Client: The target is a MobA-like NTP transferase domain-containing protein from Clostridia, and the binder is an antibody Fv.

Target: MKIAAVLMAAGASSRFGECKLIKEFASRPMFEYALDALPADKLCAVAVVSGRAEILAAAEARGFIPVLNDRPEDGPPRTIRLGMEAVGDADGIMFMVADQPLLRRESVAGEIDFFAKNAGSIVAMGHGARRGNPVIFPREFFDELKALRGERGGGAVMAAHRERKMLYQLENE

Starting design: VH: QVQLQQSGPELVKPGVSVKISCKASGYNFKGGEMYWVKQRPGQGLEWIGWIRPLDGLTKYNEKFKGKATLTADTSSSTASMQLSSLTSEDSAVYFCARRLSADGEYWGQGTSVTVSS VL: DIVLTQSPASLAVSLGQRATISCRASESLYLKGINFLNWYQQKPGQPPKLLIYRASNLASGIPARFSGSGSRTDFTLTINPVEADDVATYYCQQDLKTPLTFGSGTKLEIK

In silico complex, binder last:
């Protein structure tokens, strides 16, 4: 089973916090924690989509595919499409945001394994009552993801297909 | 295959400057930060600072400001540290290092600097 | 600066037994669910090698007989069982705040 990842690090939307991604969390920029959480050995491809040179260079140094989004103001749909085009063919695509410094590599690896055992379901990471990123979509939903417009992200696809969702539940956040 | 290859040992007189190089291969040198560590015999490790090769941004341990100057040359994939006004306190092994994942760090082999009176 | 105090300074352990090394921080290393404390192994003539990151996570390629525990200011590295290859100096290191700081080291020897 081939599972790819798209790290959403474009940040032009204030809700994604591009300025926050450059700010330090502890002794390092926030975006580096997200890069470190990607279990490259479990992924067939990793694309990192951003408008910032420092994020793209850090991605490339780690062997990930740097993808420029020079119009981050166009919102999440452009970031999703660029990332999906860059990773190419896959059985599932994981979307991850760059402002989750608490996310552990082991948790992401576990979510990938859970998806592999439940292929055909949308898998979201659960922590308490909130569902959150990362979210893994099976191939069935790729055309719907590419068709997103406006300010809509992967959450819109999940909302349209609630019966297809499973949670990989964490006890800690 | 990621490698950090440091320049060879230095035996120098007090008051002189020395430049230690760290050549990177096997990854994109521009991304992230290269940091430097000092280790004196029988003493622990001291973080000197880091440099981001993309734009030359640096951060120093205050203890080493004025002593160490970090630079990077992206065309040769080489980070360098210059140590100025050497004293016997500067005799140590110096390492370059960088982190490329949560559990993956790469270190140079170390460069010994001996300041003899 | 955050000071890390290791104990003991040296330790002699028989093959097959447990070694326990302590690291105490001068202020909490805990931030939003993460303890910013790492453990390194260093053999003579070699650079340090990462063993444990974020207090308890085993680094890639490190044998499961190494483990880390603790939180906030009090941390422990455990080697169980000790093998001959484990003769080295061990350092804790914090990366919560700059300057990054290291403990003074614990030398492990085989009895």
């Amino acid at each position: 089973m081939k599972i790819a990842a798209v790290l959403m690090a474009a940040g032009a939307s204030s809700r994604f916090g591009e300025c926050k991604l450059i700010k330090e969390f502890a002794s390092r920029p926030m975006f580096e924690y997200a890069l470190d959480a990607l279990p490259a050995d479990k992924l067939c491809a990793v694309a990192v989509v951003s408008g910032r040179a420092e994020i793209l260079a850090a991605a490339e140094a780690r062997g990930f595919i740097p993808v420029l989004n020079d119009r981050p103001e166009d919102g999440p749909p452009r970031t999703i499409r660029l990332g999906m085009e860059a990773v190419g063919d896959a059985d599932g695509i994981m979307f991850m945001v760059a402002d989750q410094p608490l996310l552990r590599r082991e948790s992401v690896a576990g979510e990938i394994d859970f998806f592999a055992k439940n292929a055909g379901s949308i898998v979201a990471m659960g922590h308490g009552a909130r569902r959150g990123n990362p979210v893994i979509f099976p191939r069935e939903f790729f055309d719907e993801l590419k068709a997103l417009r406006g300010e809509r992200g992967g959450g819109a696809v999940m909302a349209a297909h609630r019966e297809r969702k499973m949670l990989y539940q964490l006890e800690n956040e | 295959q990621v490698q950090l290859q440091q320049s060879g040992p230095e035996l120098v007189k007090p008051g002189v400057s020395v430049k230690i190089s760290c050549k990177a291969s096997g990854y994109n040198f521009k991304g992230g930060e290269m940091y430097w560590v000092k280790q004196r015999p029988g003493q622990g490790l001291e973080w000197i600072g880091w440099i981001r090769p993309l734009d030359g941004l640096t951060k120093y341990n205050e203890k080493f400001k004025g002593k160490a100057t970090l630079t990077a040359d992206t065309s040769s994939s080489t980070a360098s540290m210059q140590l100025s006004s050497l004293t016997s306190e500067d005799s140590a092994v110096y390492f370059c290092a960088r982190r490329l994942s949560a559990d993956g760090e790469y270190w140079g082999q170390g460069t010994s600097v001996t300041v003899s009176s | 600066d955050i000071v890390l105090t290791q104990s003991p300074a040296s330790l002699a352990v028989s093959l097959g037994q447990r070694a326990t090394i302590s690291c105490r921080a001068s202020e909490s290393l805990y931030l939003k669910g993460i303890n910013f404390l790492n453990w390194y192994q260093q053999k003579p003539g070699q650079p340090p090698k990462l063993l444990i990151y974020r207090a308890s996570n085993l680094a890639s390629g490190i044998p499961a007989r190494f483990s880390g525990s603790g939180s906030r200011t009090d941390f422990t590295l455990t080697i169980n069982p000790v093998e001959a290859d484990d003769v080295a100096t061990y350092y804790c290191q914090q990366d919560l705040k700059t300057p990054l700081t290291f403990g003074s080291g614990t030398k492990l020897e085989i009895k």

How does it sit?

Consultant: Every structure and binding effect here is computed, with nothing measured. I mark heavy and light chain residues H: and L:, numbered sequentially along each chain, and leave target residues unprefixed. The heavy chain's first two binding loops lie along the helix carrying A53, E54, A57, E60 and A61, while its third reaches D36 and R62. The light chain covers the F25–S27 loop, Y33 and L102.

Client: The first step is H:L100G, at a leucine whose backbone hydrogen-bonds to R62. What happens?

Consultant: The swap is predicted to be neutral, so the parent sequence stays. The backbone bonds to R28 instead, while H:R98 and H:R99 gain hydrogen bonds to A61 and S27, perhaps offsetting the loss.

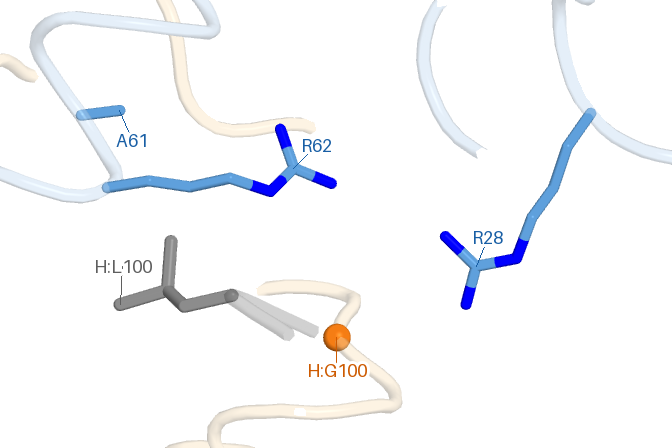
H:L100G near target R28, A61 and R62; close-ups show old side chains gray, new ones orange and target residues blue. Only one of the repeated predictions is pictured each time, with dashes for its possible hydrogen bonds; a bond that most other predictions lack is treated as absent in the text.

Client: And L:L100F, where the light chain's leucine grazes S27?

Consultant: It underperforms in silico. The ring rests on S27 and bonds to D36 appear elsewhere, but L:D95 loses its S27 bond and L:L96 its backbone-to-backbone pairing. The bulk may disturb that fit.

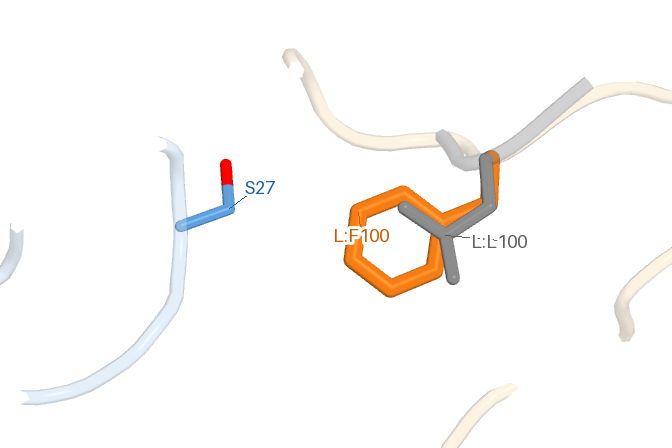
L:L100F beside target S27.

Client: L:L31 lies against F25 and A26. What about L:L31T?

Consultant: That is predicted to be deleterious. Threonine only brushes F25, and is probably too small and polar to cover this greasy patch.

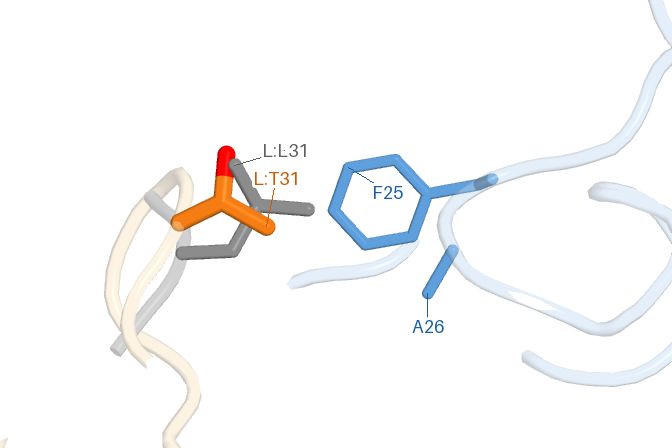
L:L31T with target F25 and A26.

Client: H:G31 lightly touches A57, A58 and A61. How does H:G31V fare?

Consultant: It underperforms badly in silico, and no reliable pose emerges. The loop likely runs too close to the helix to admit a side chain.

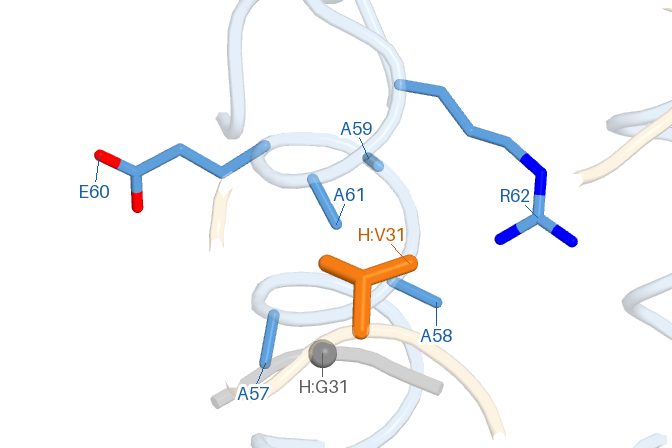
H:G31V laid onto the parent's pose, beside target A57 through R62.

Client: L:Y53R replaces a framework tyrosine that hydrogen-bonds to E106. The result?

Consultant: It outperforms in silico and becomes the parent sequence. The arginine has no lasting target contact, but H:R99 gains a salt bridge to D36, so the benefit may be indirect.

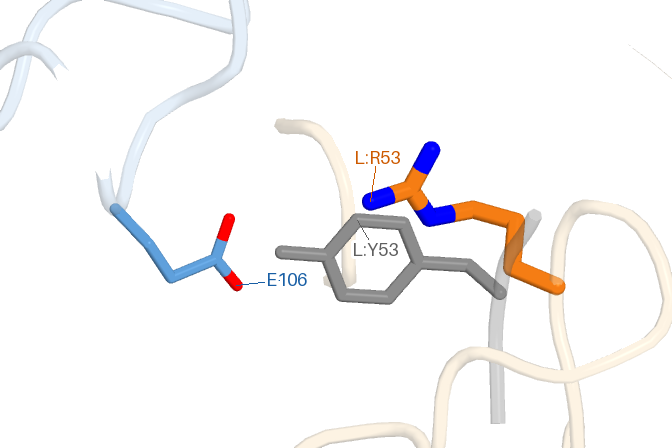
L:Y53R with target E106.

Client: Next is H:L54E+H:L100N. The first leucine meets A53, E54 and A57, and the second now meets A61.

Consultant: The pair is predicted to be strongly deleterious, leaving the pose uncertain. Glutamate beside E54 could be repelled, though the two swaps can't be judged separately.

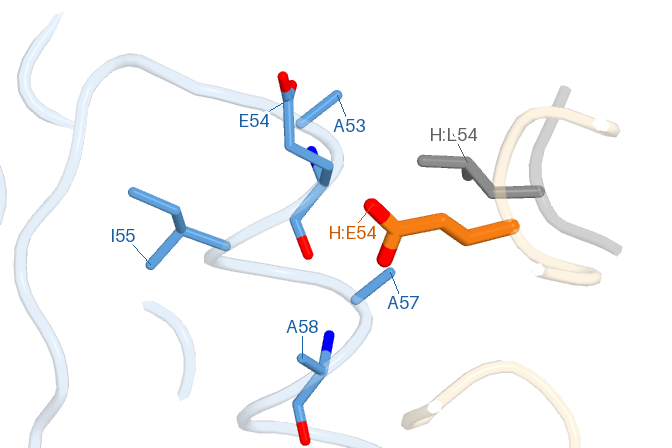
H:L54E laid onto the parent's pose, with target A53, E54, I55, A57 and A58.

Client: What about H:L100Q alone, at that A61 contact?

Consultant: This step underperforms in silico. Glutamine finds no steady partner, and the H:R99–D36 bridge goes. Since glycine was tolerated in the earlier parent, a disturbed loop may matter more than lost bulk.

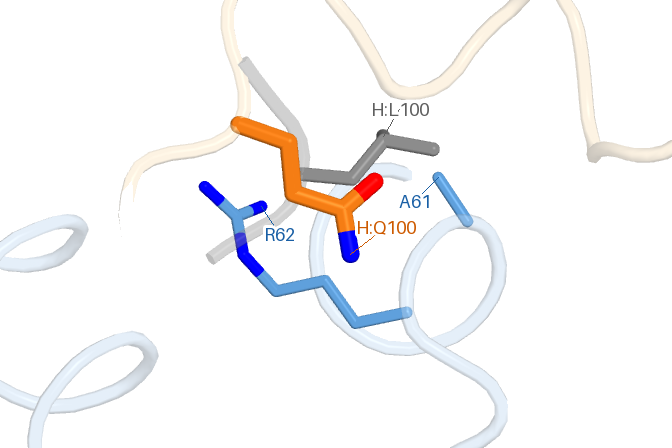
H:L100Q near target A61 and R62.

Client: And H:L100I+H:S101T, with the leucine on A61 and the serine grazing D36?

Consultant: The prediction is deleterious. Isoleucine skims R28 and D36, and threonine skims D36 and R62. L:R54 gains contact with Y33, but the H:R99 bridge again disappears. Two side chains that branch near the backbone may reshape the loop.

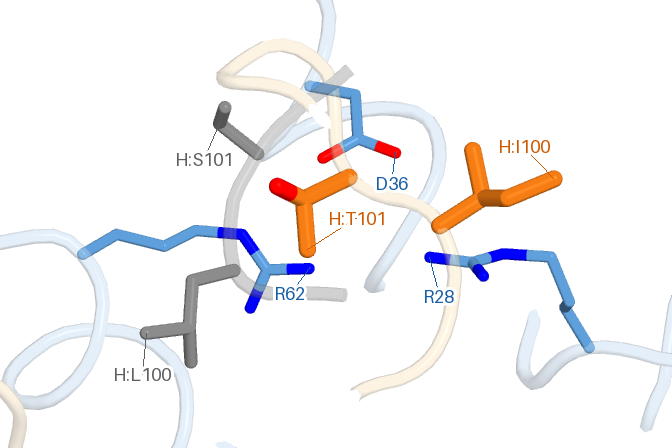
H:L100I+H:S101T near target R28, D36 and R62, with the old binder laid onto the new pose.

Client: H:E33 sits near E32, a like charge. What does H:E33R do?

Consultant: It is predicted to be beneficial and joins the parent sequence. Arginine forms a salt bridge with E24, hydrogen-bonds to the S27 backbone and leans on P29. H:R52 also gains a bridge to E54, though H:L54 leaves A57. Trading repulsion for attraction plausibly explains the gain.

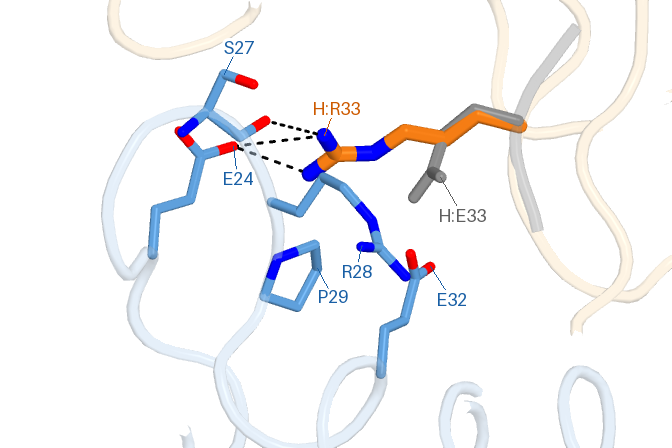
H:E33R with target E24, S27, R28, P29 and E32.

Client: Now H:N28Y+L:T98H. The asparagine hydrogen-bonds to E60 and touches A61, while the threonine grazes S27.

Consultant: Together they outperform in silico, and both enter the parent sequence. Tyrosine gives up the hydrogen bond but spreads over A57, E60 and A61, and histidine settles against S27. Broader coverage probably helps, though neither swap can take sole credit.

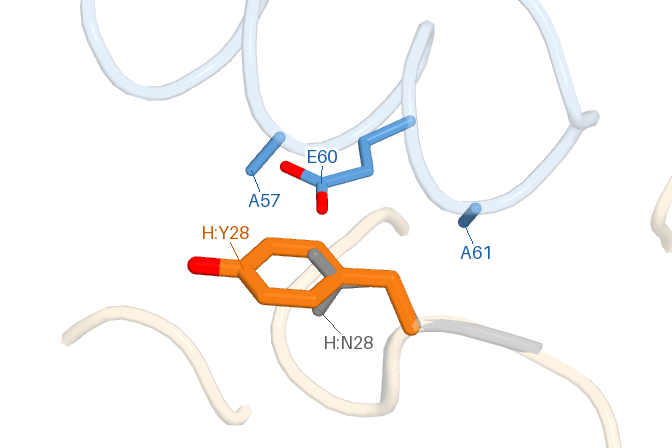
H:N28Y against target A57, E60 and A61.

Client: H:Y28L+H:L54I changes that tyrosine on A57, E60 and A61, plus the leucine on A53 and E54. How does it compare?

Consultant: It underperforms in silico. H:L28 keeps the same partners, while H:I54 retains only A53. Either the smaller side chain at H:28 or the lost E54 contact could be responsible.

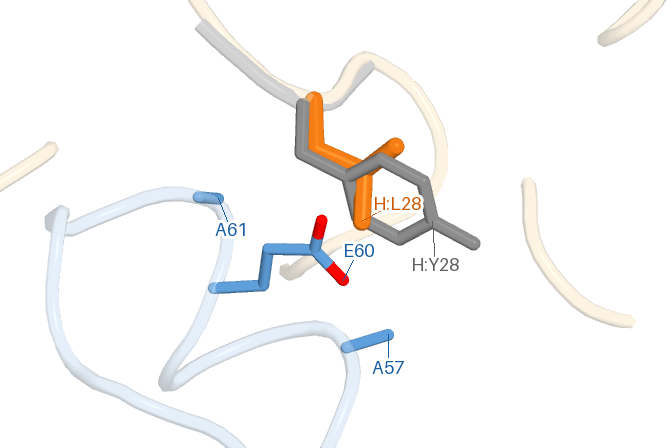
H:Y28L against target A57, E60 and A61.

Client: Back to the leucine on F25 and A26: what of L:L31I?

Consultant: It is predicted to be neutral and isn't kept. Isoleucine loses A26 but stays against F25. Taken with threonine, this suggests that hydrophobic cover of F25 is what counts.

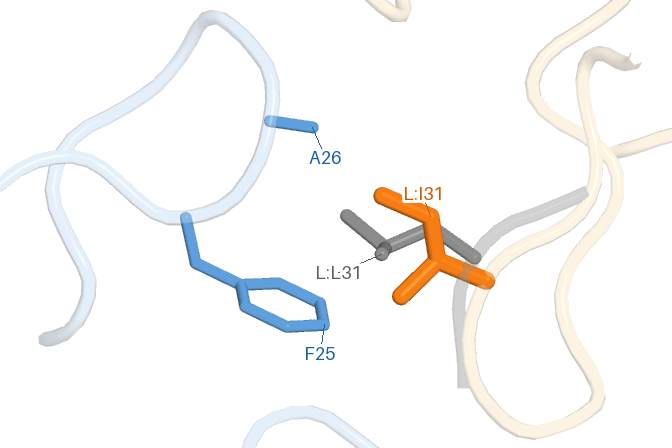
L:L31I with target F25 and A26.

Client: And H:R33K, at the arginine engaging E24, S27 and P29?

Consultant: The predicted effect is severely deleterious. Lysine merely brushes S27, P29 and E32, and the salt bridges to E24 and from H:R52 to E54 vanish, despite small gains elsewhere. Charge alone seems insufficient without arginine's reach and broad hydrogen-bonding tip.

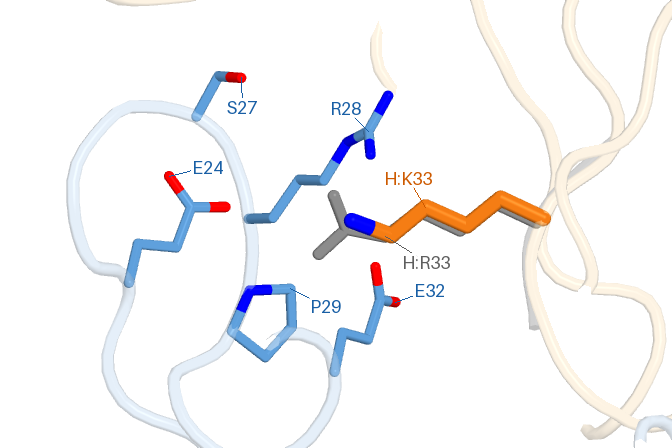
H:R33K with target E24, S27, R28, P29 and E32.

Client: Consider H:K30Y+H:R99Y. The lysine grazes A57, and the arginine bridges to D36 near the like-charged R28 and R62.

Consultant: This combination underperforms in silico. H:Y30 still hardly touches A57, while H:Y99 lies against R28 and D36 and hydrogen-bonds to both. Losing the salt bridge, along with H:Y27's contact with A61, may outweigh that, though neither swap is isolated.

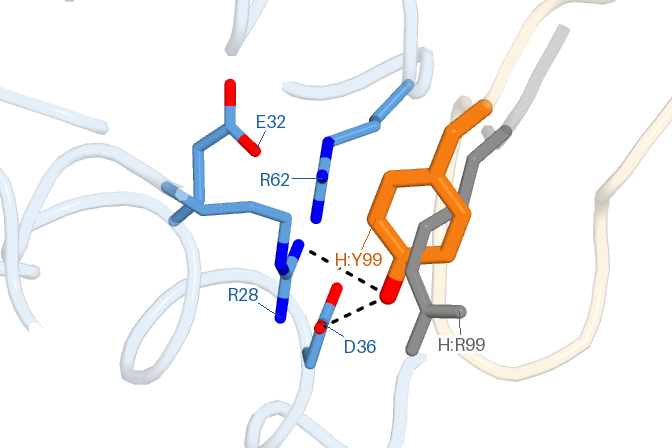
H:R99Y with target R28, E32, D36 and R62.

Client: What about H:Y28F+H:G31L? The tyrosine covers A57, E60 and A61, and the glycine skims A57, A58 and A61.

Consultant: They are predicted to be highly deleterious, with no dependable pose. Crowding at H:31 would fit the valine result, but the lost tyrosine hydroxyl could contribute.

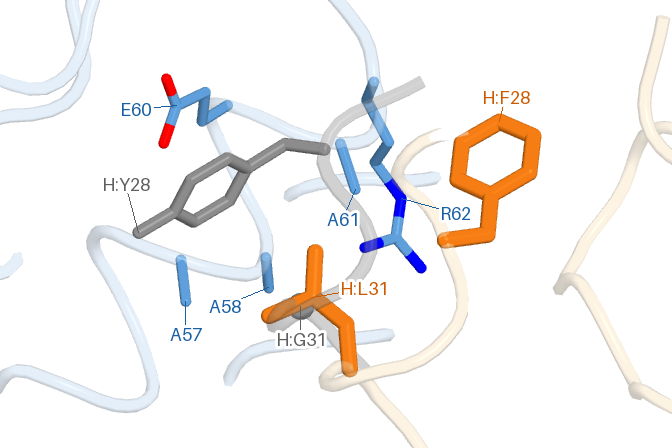
H:Y28F+H:G31L laid onto the parent's pose, with target A57, A58, E60, A61 and R62.

Client: H:Y27 rests on A61. How does H:Y27L do?

Consultant: It underperforms by a wide margin in silico. Leucine holds no steady contact, and H:L100 also loses A61. The ring may brace both loops against the helix.

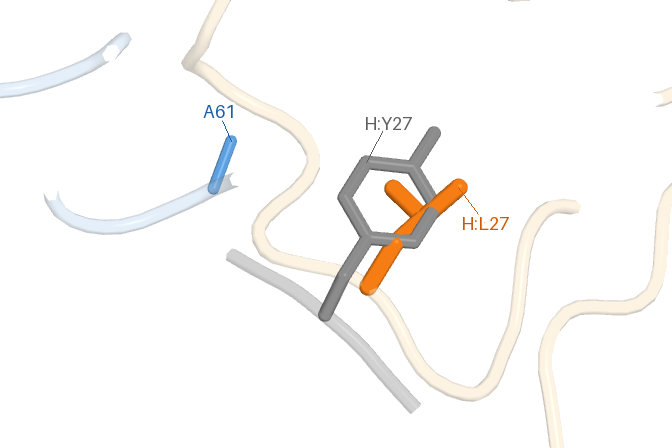
H:Y27L near target A61.

Client: And H:R98F, where the arginine only just reaches A61?

Consultant: That swap is predicted to be deleterious. Phenylalanine has no stable target contact and H:Y27 loses A61, although H:L100 gains a bond to R62 and L:R54 meets Y33. The arginine may help position its neighbors.

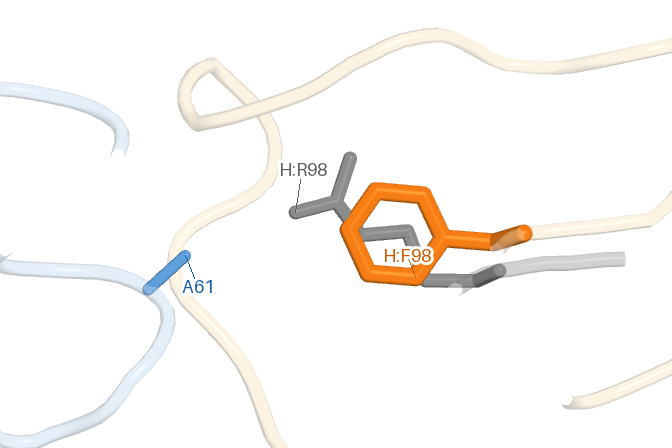
H:R98F near target A61.

Client: Which design comes out best overall?

Consultant: The one carrying H:N28Y+H:E33R+L:Y53R+L:T98H. It far outperforms the start in silico, with a confidently predicted interface.

Final design: VH: QVQLQQSGPELVKPGVSVKISCKASGYYFKGGRMYWVKQRPGQGLEWIGWIRPLDGLTKYNEKFKGKATLTADTSSSTASMQLSSLTSEDSAVYFCARRLSADGEYWGQGTSVTVSS VL: DIVLTQSPASLAVSLGQRATISCRASESLYLKGINFLNWYQQKPGQPPKLLIRRASNLASGIPARFSGSGSRTDFTLTINPVEADDVATYYCQQDLKHPLTFGSGTKLEIK

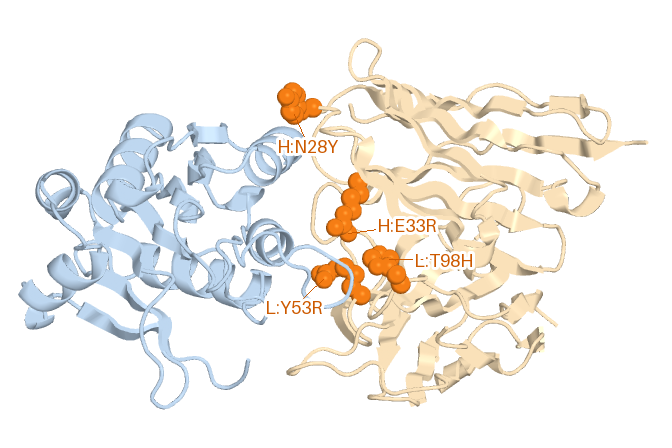
The final complex, with the target pale blue, the binder pale orange and side chains that differ from the start as orange spheres.

Client: So what does this target want from a binder?

Consultant: The predictions favor an aromatic H:Y27 on A61 and glycine at H:31, close to the helix. They also favor H:Y28 across the helix and L:H98 against S27, though only as a pair. Arginines meet the acidic residues: H:R33 with E24, H:R52 with E54 and H:R99 with D36. L:R53 and H:R98 appear to help indirectly. F25 suits leucine or isoleucine at L:31, with L:F36 alongside, while L:D95 and L:L96 hold S27 through backbone bonds.

The predictions disfavor larger residues at H:31, lysine or glutamate at H:33, leucine at H:27, threonine at L:31, phenylalanine at L:100 or H:98, and swaps around H:100 that cost the D36 salt bridge.